User: The surface in question is a stretch of beta sheet, with its flanking helices and loops, on a BrnT family toxin from Alphaproteobacteria. An antibody Fv is modelled over it. What does it cover?

Target: MAFGDRIFEDDDHLLIPSIREVDGEERFKVVGIVEEKLFTGVFVWRGDLPRFISVRRSNKGEERTYRTAG

Starting binder: VH: EVQLVESGGDLVKPGGSLKLSCAASGFTFSSIGMSWVRQTPDKRLEWVATIYPDGRNKYYPDTVKGRFTISRDNAKNTLYLQMSSLKSEDTAMYYCTRYNIRIPRSAYIFDYWGQGTSVTVSS VL: NIMMTQSPSSLAVSAGEKVTMNCKSSQSLLSEFYGKNSLAWYQQKPGQSPKLLIYWASNRYSGVPDRFTGSGSGTDFTLTISSVQTEDLAVYYCHQNRNFTIDTFGGGTKLEIK

In silico complex, binder last:
Amino acid sequence: MAFGDRIFEDDDHLLIPSIREVDGEERFKVVGIVEEKLFTGVFVWRGDLPRFISVRRSNKGEERTYRTAG
Amino acid sequence: EVQLVESGGDLVKPGGSLKLSCAASGFTFSSIGMSWVRQTPDKRLEWVATIYPDGRNKYYPDTVKGRFTISRDNAKNTLYLQMSSLKSEDTAMYYCTRYNIRIPRSAYIFDYWGQGTSVTVSS
Amino acid sequence: NIMMTQSPSSLAVSAGEKVTMNCKSSQSLLSEFYGKNSLAWYQQKPGQSPKLLIYWASNRYSGVPDRFTGSGSGTDFTLTISSVQTEDLAVYYCHQNRNFTIDTFGGGTKLEIK
Repeated sequence: MAFGDRIFEDDDHLLIPSIREVDGEERFKVVGIVEEKLFTGVFVWRGDLPRFISVRRSNKGEERTYRTAG
Repeated sequence: EVQLVESGGDLVKPGGSLKLSCAASGFTFSSIGMSWVRQTPDKRLEWVATIYPDGRNKYYPDTVKGRFTISRDNAKNTLYLQMSSLKSEDTAMYYCTRYNIRIPRSAYIFDYWGQGTSVTVSS
Repeated sequence: NIMMTQSPSSLAVSAGEKVTMNCKSSQSLLSEFYGKNSLAWYQQKPGQSPKLLIYWASNRYSGVPDRFTGSGSGTDFTLTISSVQTEDLAVYYCHQNRNFTIDTFGGGTKLEIK
């Protein structure tokens, strides 16, 4: 299991289109907790499966959004 | 309580421009997606624009792309819709809505709607 | 480019009766990743703005009475009101966001109470 897939296991994850469309494919951010730390995965959908481009610790803005998005 | 109050609706001629505003309160505005949805005189609903929390990612249907611009001022808790090259088919009640981004809880949905502001495009 | 079709366009029933209305999409709304259908229902009472009733096809939004039930999967969806009350007079709209960036609505079903 890729580390990025674990972000989706957070039942409170955020899913945000975040990067301009490239070649008809949109990029997305998934923001969620893994092992008590907040991570951001950048991915594209390939069919119904995420293909991760990068996974990193969430920045301060993403952390605030995660805490306060309804 | 969540409140969304639209303003700026008016009677304009075809080809004209208009800017709508939506004042938001009762939630952390900068952390939520926002949308405009319009209701035409025949009562059909049409999604018009969505903007994500950081104000950079924006989406539009082809019917308004290139003519409408959604924007937000997170410091003022205000959502905007700049409309240009207006046509008679843009006549509608324009609703400001919250667009949820916490997917496992509720999917992308319009969970709160304002009262609307009326736009009429007529000669 | 997912088309949403609602039926009937209008109906009238007596208070206490069961009502069923339908929404059909031109493509499947099932997200195999989430295992759920990206379909919502909204209620608009006369003179009011729309309000969310149902999300993920079958989940009631907070504060929505138990008499409202969403069901269906794929391309065929149903909103059922088990015992209609006078305050349920409204137009009901279905809405899809299967591809996450494009939202479309059905044409609405108007419910009247005799």

Model: The centre is the strand from L14 to I19. To one side lies a hydrophobic patch of F8, F28, W45 and P50, next to D48. The site also includes a loop bearing D11, D12 and H13, and the helix around T65 and T68. All structures and binding outcomes here are computed, and none comes from an experiment.

Target residues have no prefix, while H: and L: mark the binder's heavy and light chains, each numbered sequentially. Every design is built on and compared with the template, the best design so far.

User: Does L:F33Y weaken the interaction?

Model: Yes, it is predicted to. In CDR-L1, L:F33 rests against F8, W45, D48 and P50. Tyrosine keeps the hydrophobic partners but loses D48, and some heavy-chain contacts slip. Its hydroxyl finds no hydrogen bond to the target, which may make it costly here.

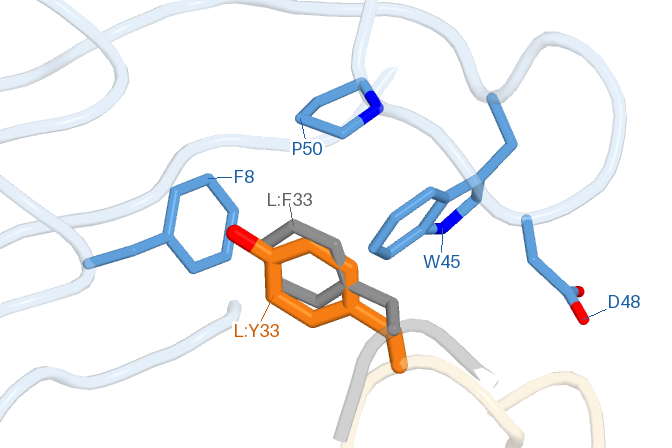
L:F33Y beside F8, W45, D48 and P50, with the old side chain gray, the new one orange and target residues blue. Each close-up shows one of several predicted models, with close polar atoms joined by dashes; a bond that most other predictions lack is treated as absent in the text.

User: Does H:R102I gain or lose affinity?

Model: It loses predicted affinity. This CDR-H3 arginine hydrogen-bonds to the backbones of D12 and Y66 and lies against D12 and L14. Isoleucine only grazes G70. Neighbouring H:I103 finds new partners, but they apparently cannot replace a polar link between the target's loop and helix.

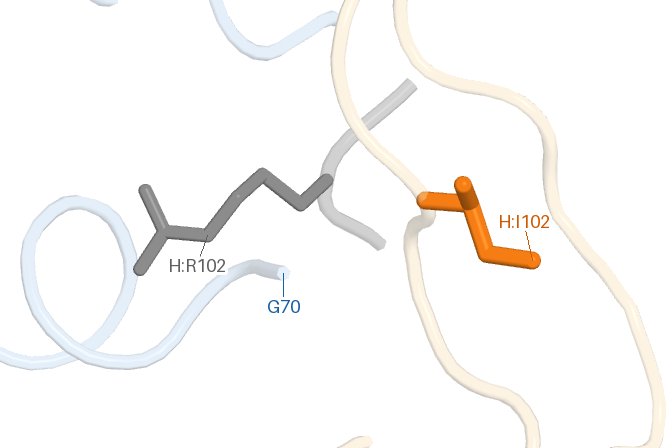
H:R102I near G70, with the old binder laid onto the new pose.

User: Should I prioritize H:T28K?

Model: No, predicted binding falls. H:T28 in CDR-H1 touches T68, whereas lysine makes no lasting contact. A compact side chain may settle against this helix more readily than a long, flexible one.

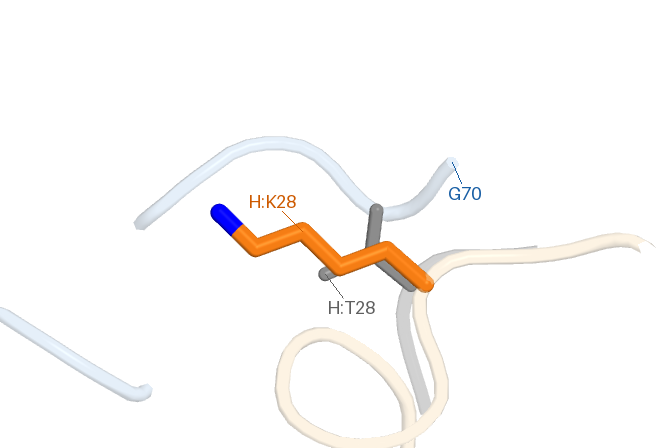
H:T28K near G70, with the old binder superimposed on the new pose.

User: Does H:I101F improve on the template?

Model: No, computed binding is on a par, so isoleucine stays. Either residue at this CDR-H3 position contacts L14 and I16 and pairs its backbone with that of L15. Phenylalanine also reaches T65, but H:S31 loses its contact there, perhaps an even trade.

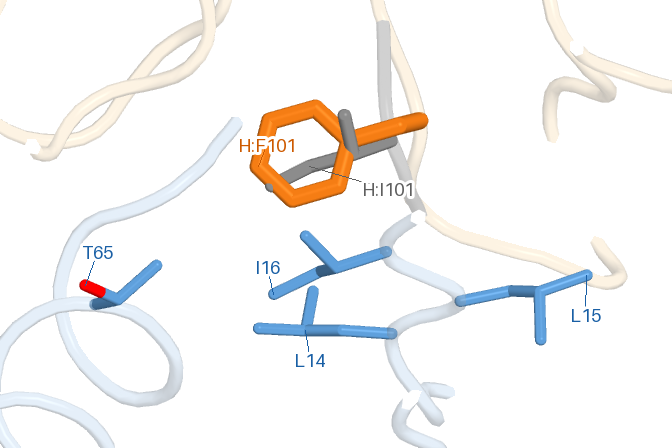
H:I101F with L14, L15, I16 and T65.

User: What would you expect L:Y34V to do to binding?

Model: Probably weaken it greatly. L:Y34 in CDR-L1 leans on H13 and hydrogen-bonds to it. With valine, the complex cannot be placed reliably, so its contacts are unknown. Valine has neither the ring's reach nor its hydroxyl, and either could matter.

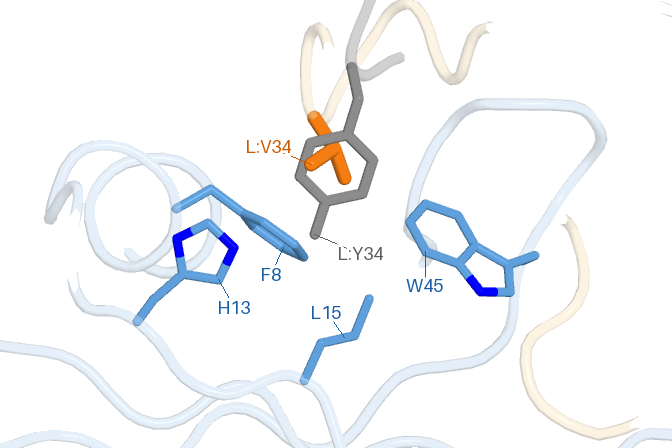
L:Y34V with F8, H13, L15 and W45.

User: Rate H:Y108S: helps, hurts or neutral?

Model: Neutral in the prediction, and not carried forward. This CDR-H3 tyrosine touches L15 and hydrogen-bonds to its backbone, while serine keeps no stable contact. The contacts do not explain why that loss is tolerated.

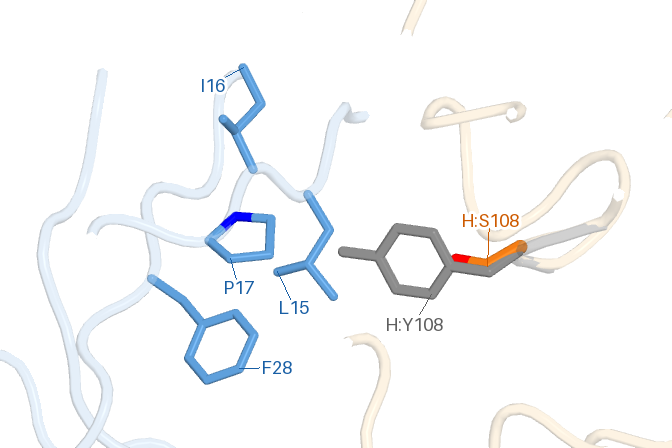
H:Y108S with L15, I16, P17 and F28.

User: Does H:R102W weaken the interaction?

Model: Yes, the predicted weakening is large. No trustworthy pose emerges to compare with arginine's bonds to D12 and Y66. Since isoleucine also loses ground, the position seems to need arginine's flexible reach and hydrogen-bond donors more than hydrophobic bulk.

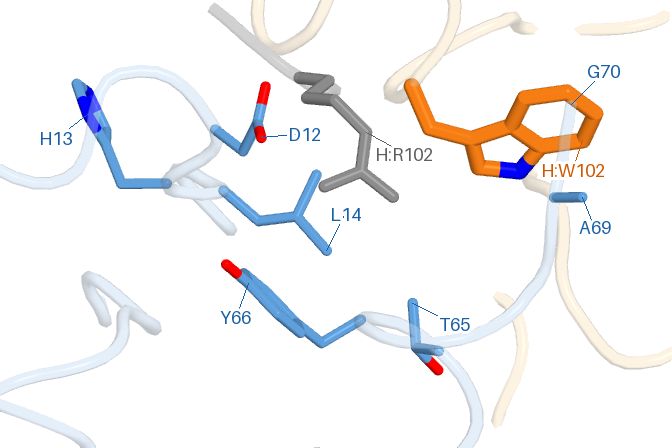
H:R102W among D12, L14, Y66 and G70.

User: Does H:N57S gain or lose affinity?

Model: It gains predicted affinity, and this design becomes the template. At this CDR-H2 position, both asparagine and serine hydrogen-bond to the backbone of P17. The smaller residue might make that bond with less strain, but the unchanged contacts leave the gain unexplained.

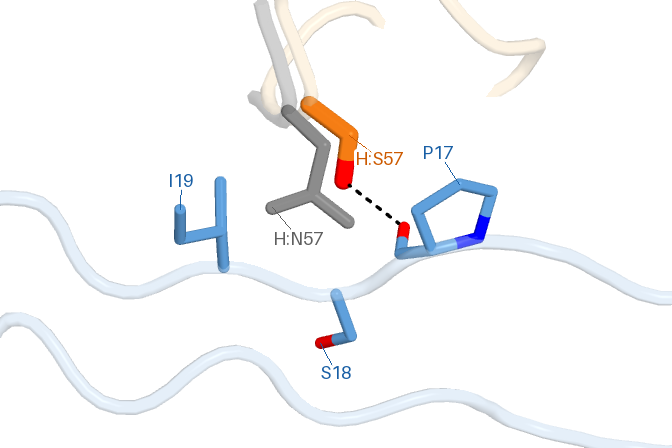
H:N57S beside P17, S18 and I19.

User: Is L:F100L one to prioritize?

Model: No, modelled binding drops. L:F100 in CDR-L3 spans L15, F28 and W45. Leucine no longer reaches W45, and the heavy chain gives up some packing against I16, T65 and T68. The broad aromatic ring probably fills this patch better.

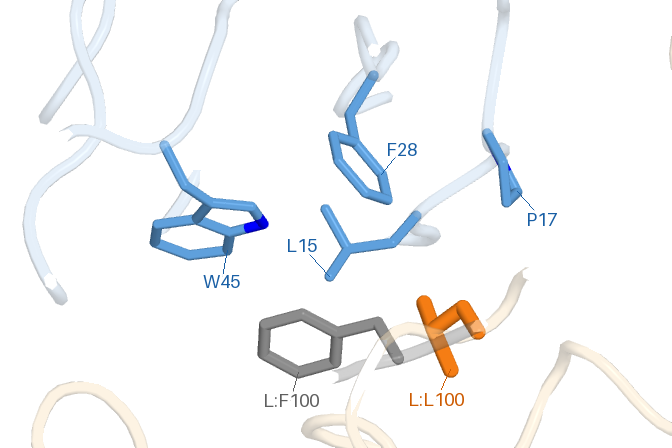
L:F100L with L15, P17, F28 and W45.

User: Does H:T28Y+H:Y52N+L:Y34L bind better than the template?

Model: No, predicted binding declines sharply. In the template, H:T28 meets T68, H:Y52 in CDR-H2 covers I16 and P17, and L:Y34 holds H13. The new design has no dependable pose. Losing L:Y34 is a plausible cause, given the valine result, but these changes cannot be separated.

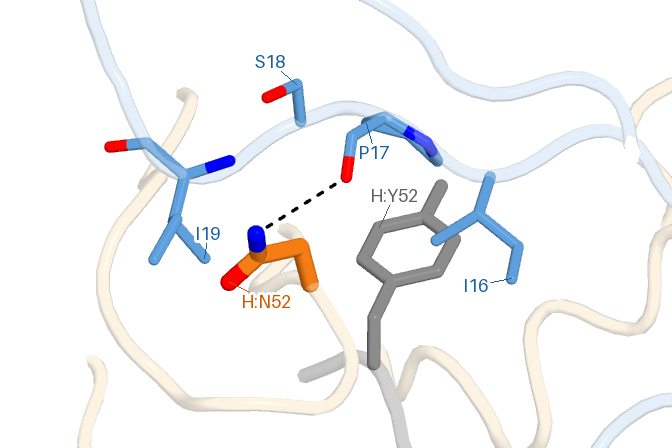
The H:Y52N change with I16, P17, S18 and I19.

User: What do you expect from L:E32S, if anything?

Model: Probably nothing; computed binding is about level and the template stands. L:E32 in CDR-L1 touches D48 and hydrogen-bonds to it through its own backbone. Serine keeps both interactions, adds a side-chain hydrogen bond and removes a negative charge near the aspartate, all without evident benefit.

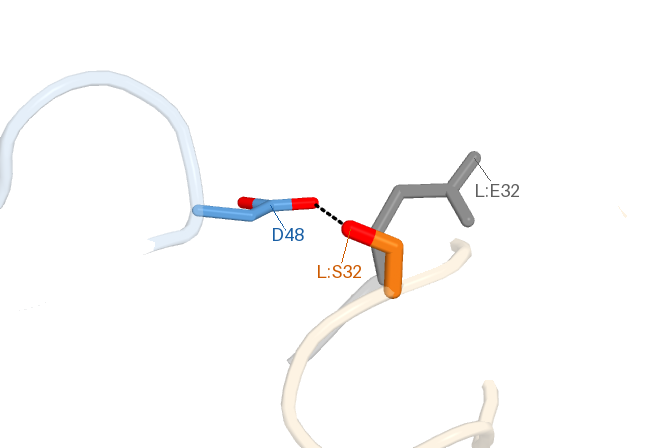
L:E32S beside D48.

User: Does H:R105G help, hurt or make no difference?

Model: It hurts predicted binding badly. H:R105 in CDR-H3 forms a salt bridge with D12. Glycine has no lasting hold on the target, and H:I101 also loses L14. The missing charge pair probably matters, and glycine may loosen the loop as well.

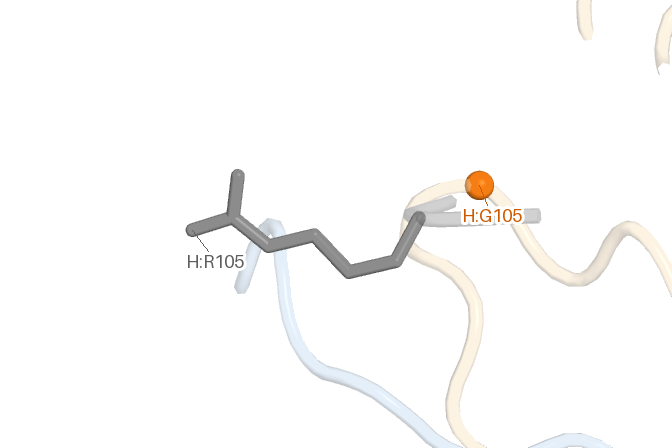
H:R105G with the old binder laid onto the new pose and no target residue close enough to draw.

User: Does L:L30N weaken the interaction?

Model: No, the modelled interaction is essentially unaffected, and leucine stays. Both residues merely brush D48 from CDR-L1, so there is presumably little to gain or lose at this edge.

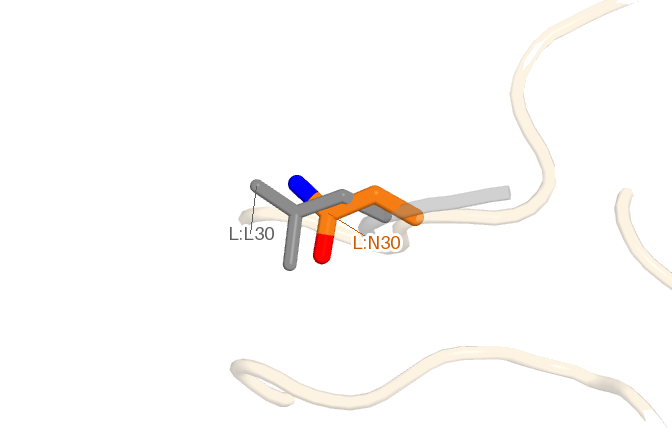
L:L30N, with no target residue near enough to be shown.

User: Does L:E32K gain or lose affinity?

Model: Neither; predicted affinity is conserved and the template is unchanged. Lysine still touches D48, but loses the backbone hydrogen bond and forms no salt bridge. With glutamate, serine and lysine faring alike, charge seems unimportant here.

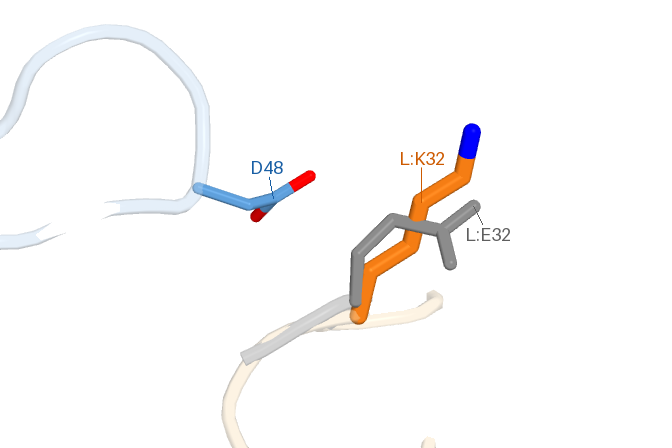
L:E32K beside D48.

User: Should I prioritize H:P104R?

Model: Yes, predicted binding rises, and it joins H:N57S in the template. The CDR-H3 proline sits against D11 and H13. Arginine preserves that packing and adds a salt bridge with D11, the likely source of the gain on this acidic loop.

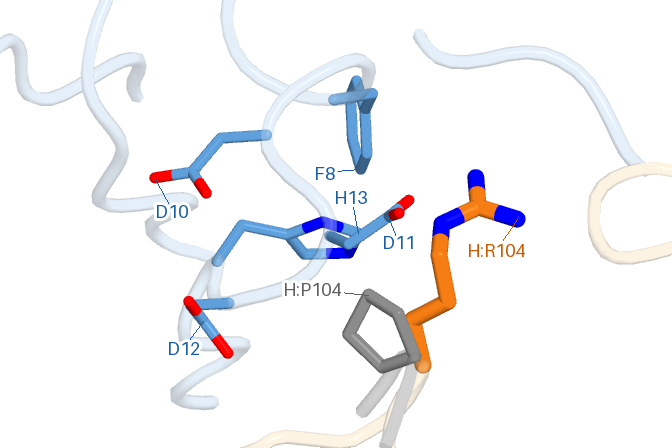
H:P104R with F8, D10, D11, D12 and H13.

User: Does H:I109T+L:S31H+L:F33Y improve on the template?

Model: Yes, computed binding improves, and all three changes are kept. L:S31 in CDR-L1 only skims D48, whereas histidine nestles against W45 and D48. L:Y33 gives up D48, retains F8, W45 and P50, and hydrogen-bonds to D5. Nearby L:Y34 now reaches F8 and W45. In CDR-H3, neither H:I109 nor threonine has a steady target partner.

L:F33Y alone lowers predicted binding on the starting design, where it makes no bond to D5, so its effect may depend on its neighbours. No single change can take the credit.

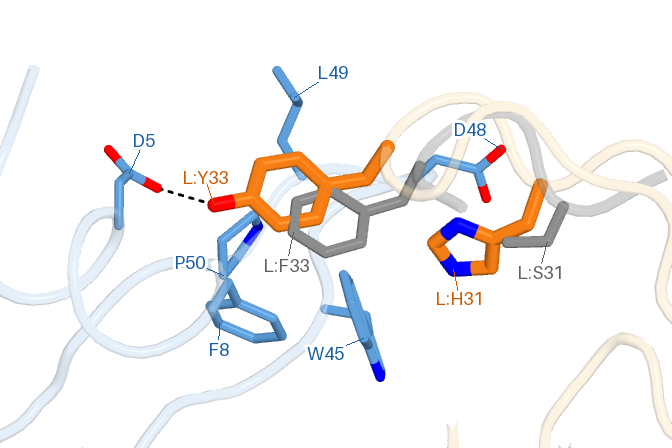
L:S31H+L:F33Y with D5, F8, W45, D48 and P50.

User: Which design is best overall?

Model: It is H:N57S+H:P104R+H:I109T+L:S31H+L:F33Y, predicted to bind far better than the start, with a confidently modelled interface.

Its sequence: VH: EVQLVESGGDLVKPGGSLKLSCAASGFTFSSIGMSWVRQTPDKRLEWVATIYPDGRSKYYPDTVKGRFTISRDNAKNTLYLQMSSLKSEDTAMYYCTRYNIRIRRSAYTFDYWGQGTSVTVSS VL: NIMMTQSPSSLAVSAGEKVTMNCKSSQSLLHEYYGKNSLAWYQQKPGQSPKLLIYWASNRYSGVPDRFTGSGSGTDFTLTISSVQTEDLAVYYCHQNRNFTIDTFGGGTKLEIK

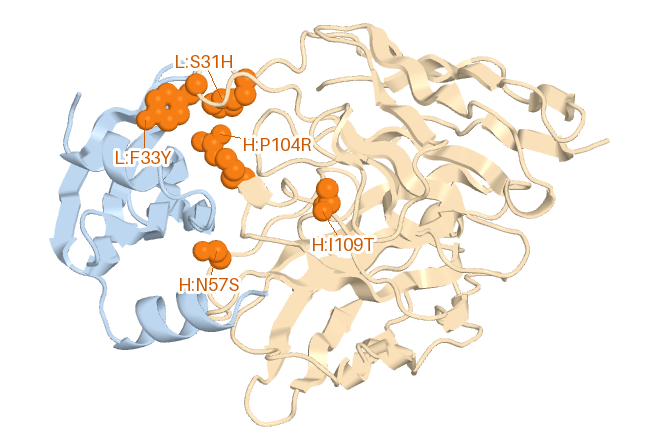
The whole final complex, with the target pale blue, the binder pale orange and side chains that differ from the start as orange spheres.

User: What does this target want from a binder?

Model: The predictions favor arginines facing the acidic loop: H:R102 for backbone hydrogen bonds to D12 and Y66, and H:R104 and H:R105 for salt bridges with D11 and D12. Along the strand, they favor a small hydrogen-bonding residue, H:S57, at P17, and accept isoleucine or phenylalanine at H:101, whose backbone pairs with L15.

On the light chain, they favor aromatics: L:F100 over L15, F28 and W45, and L:Y34 at H13. L:H31 and L:Y33 are supported only as a set with H:T109. L:L30, L:E32 and H:Y108 tolerate the changes tried.

They argue against hydrophobic replacements for H:R102, glycine at H:105, smaller aliphatic residues in place of L:Y34 or L:F100, lysine at H:28, and L:F33Y on its own.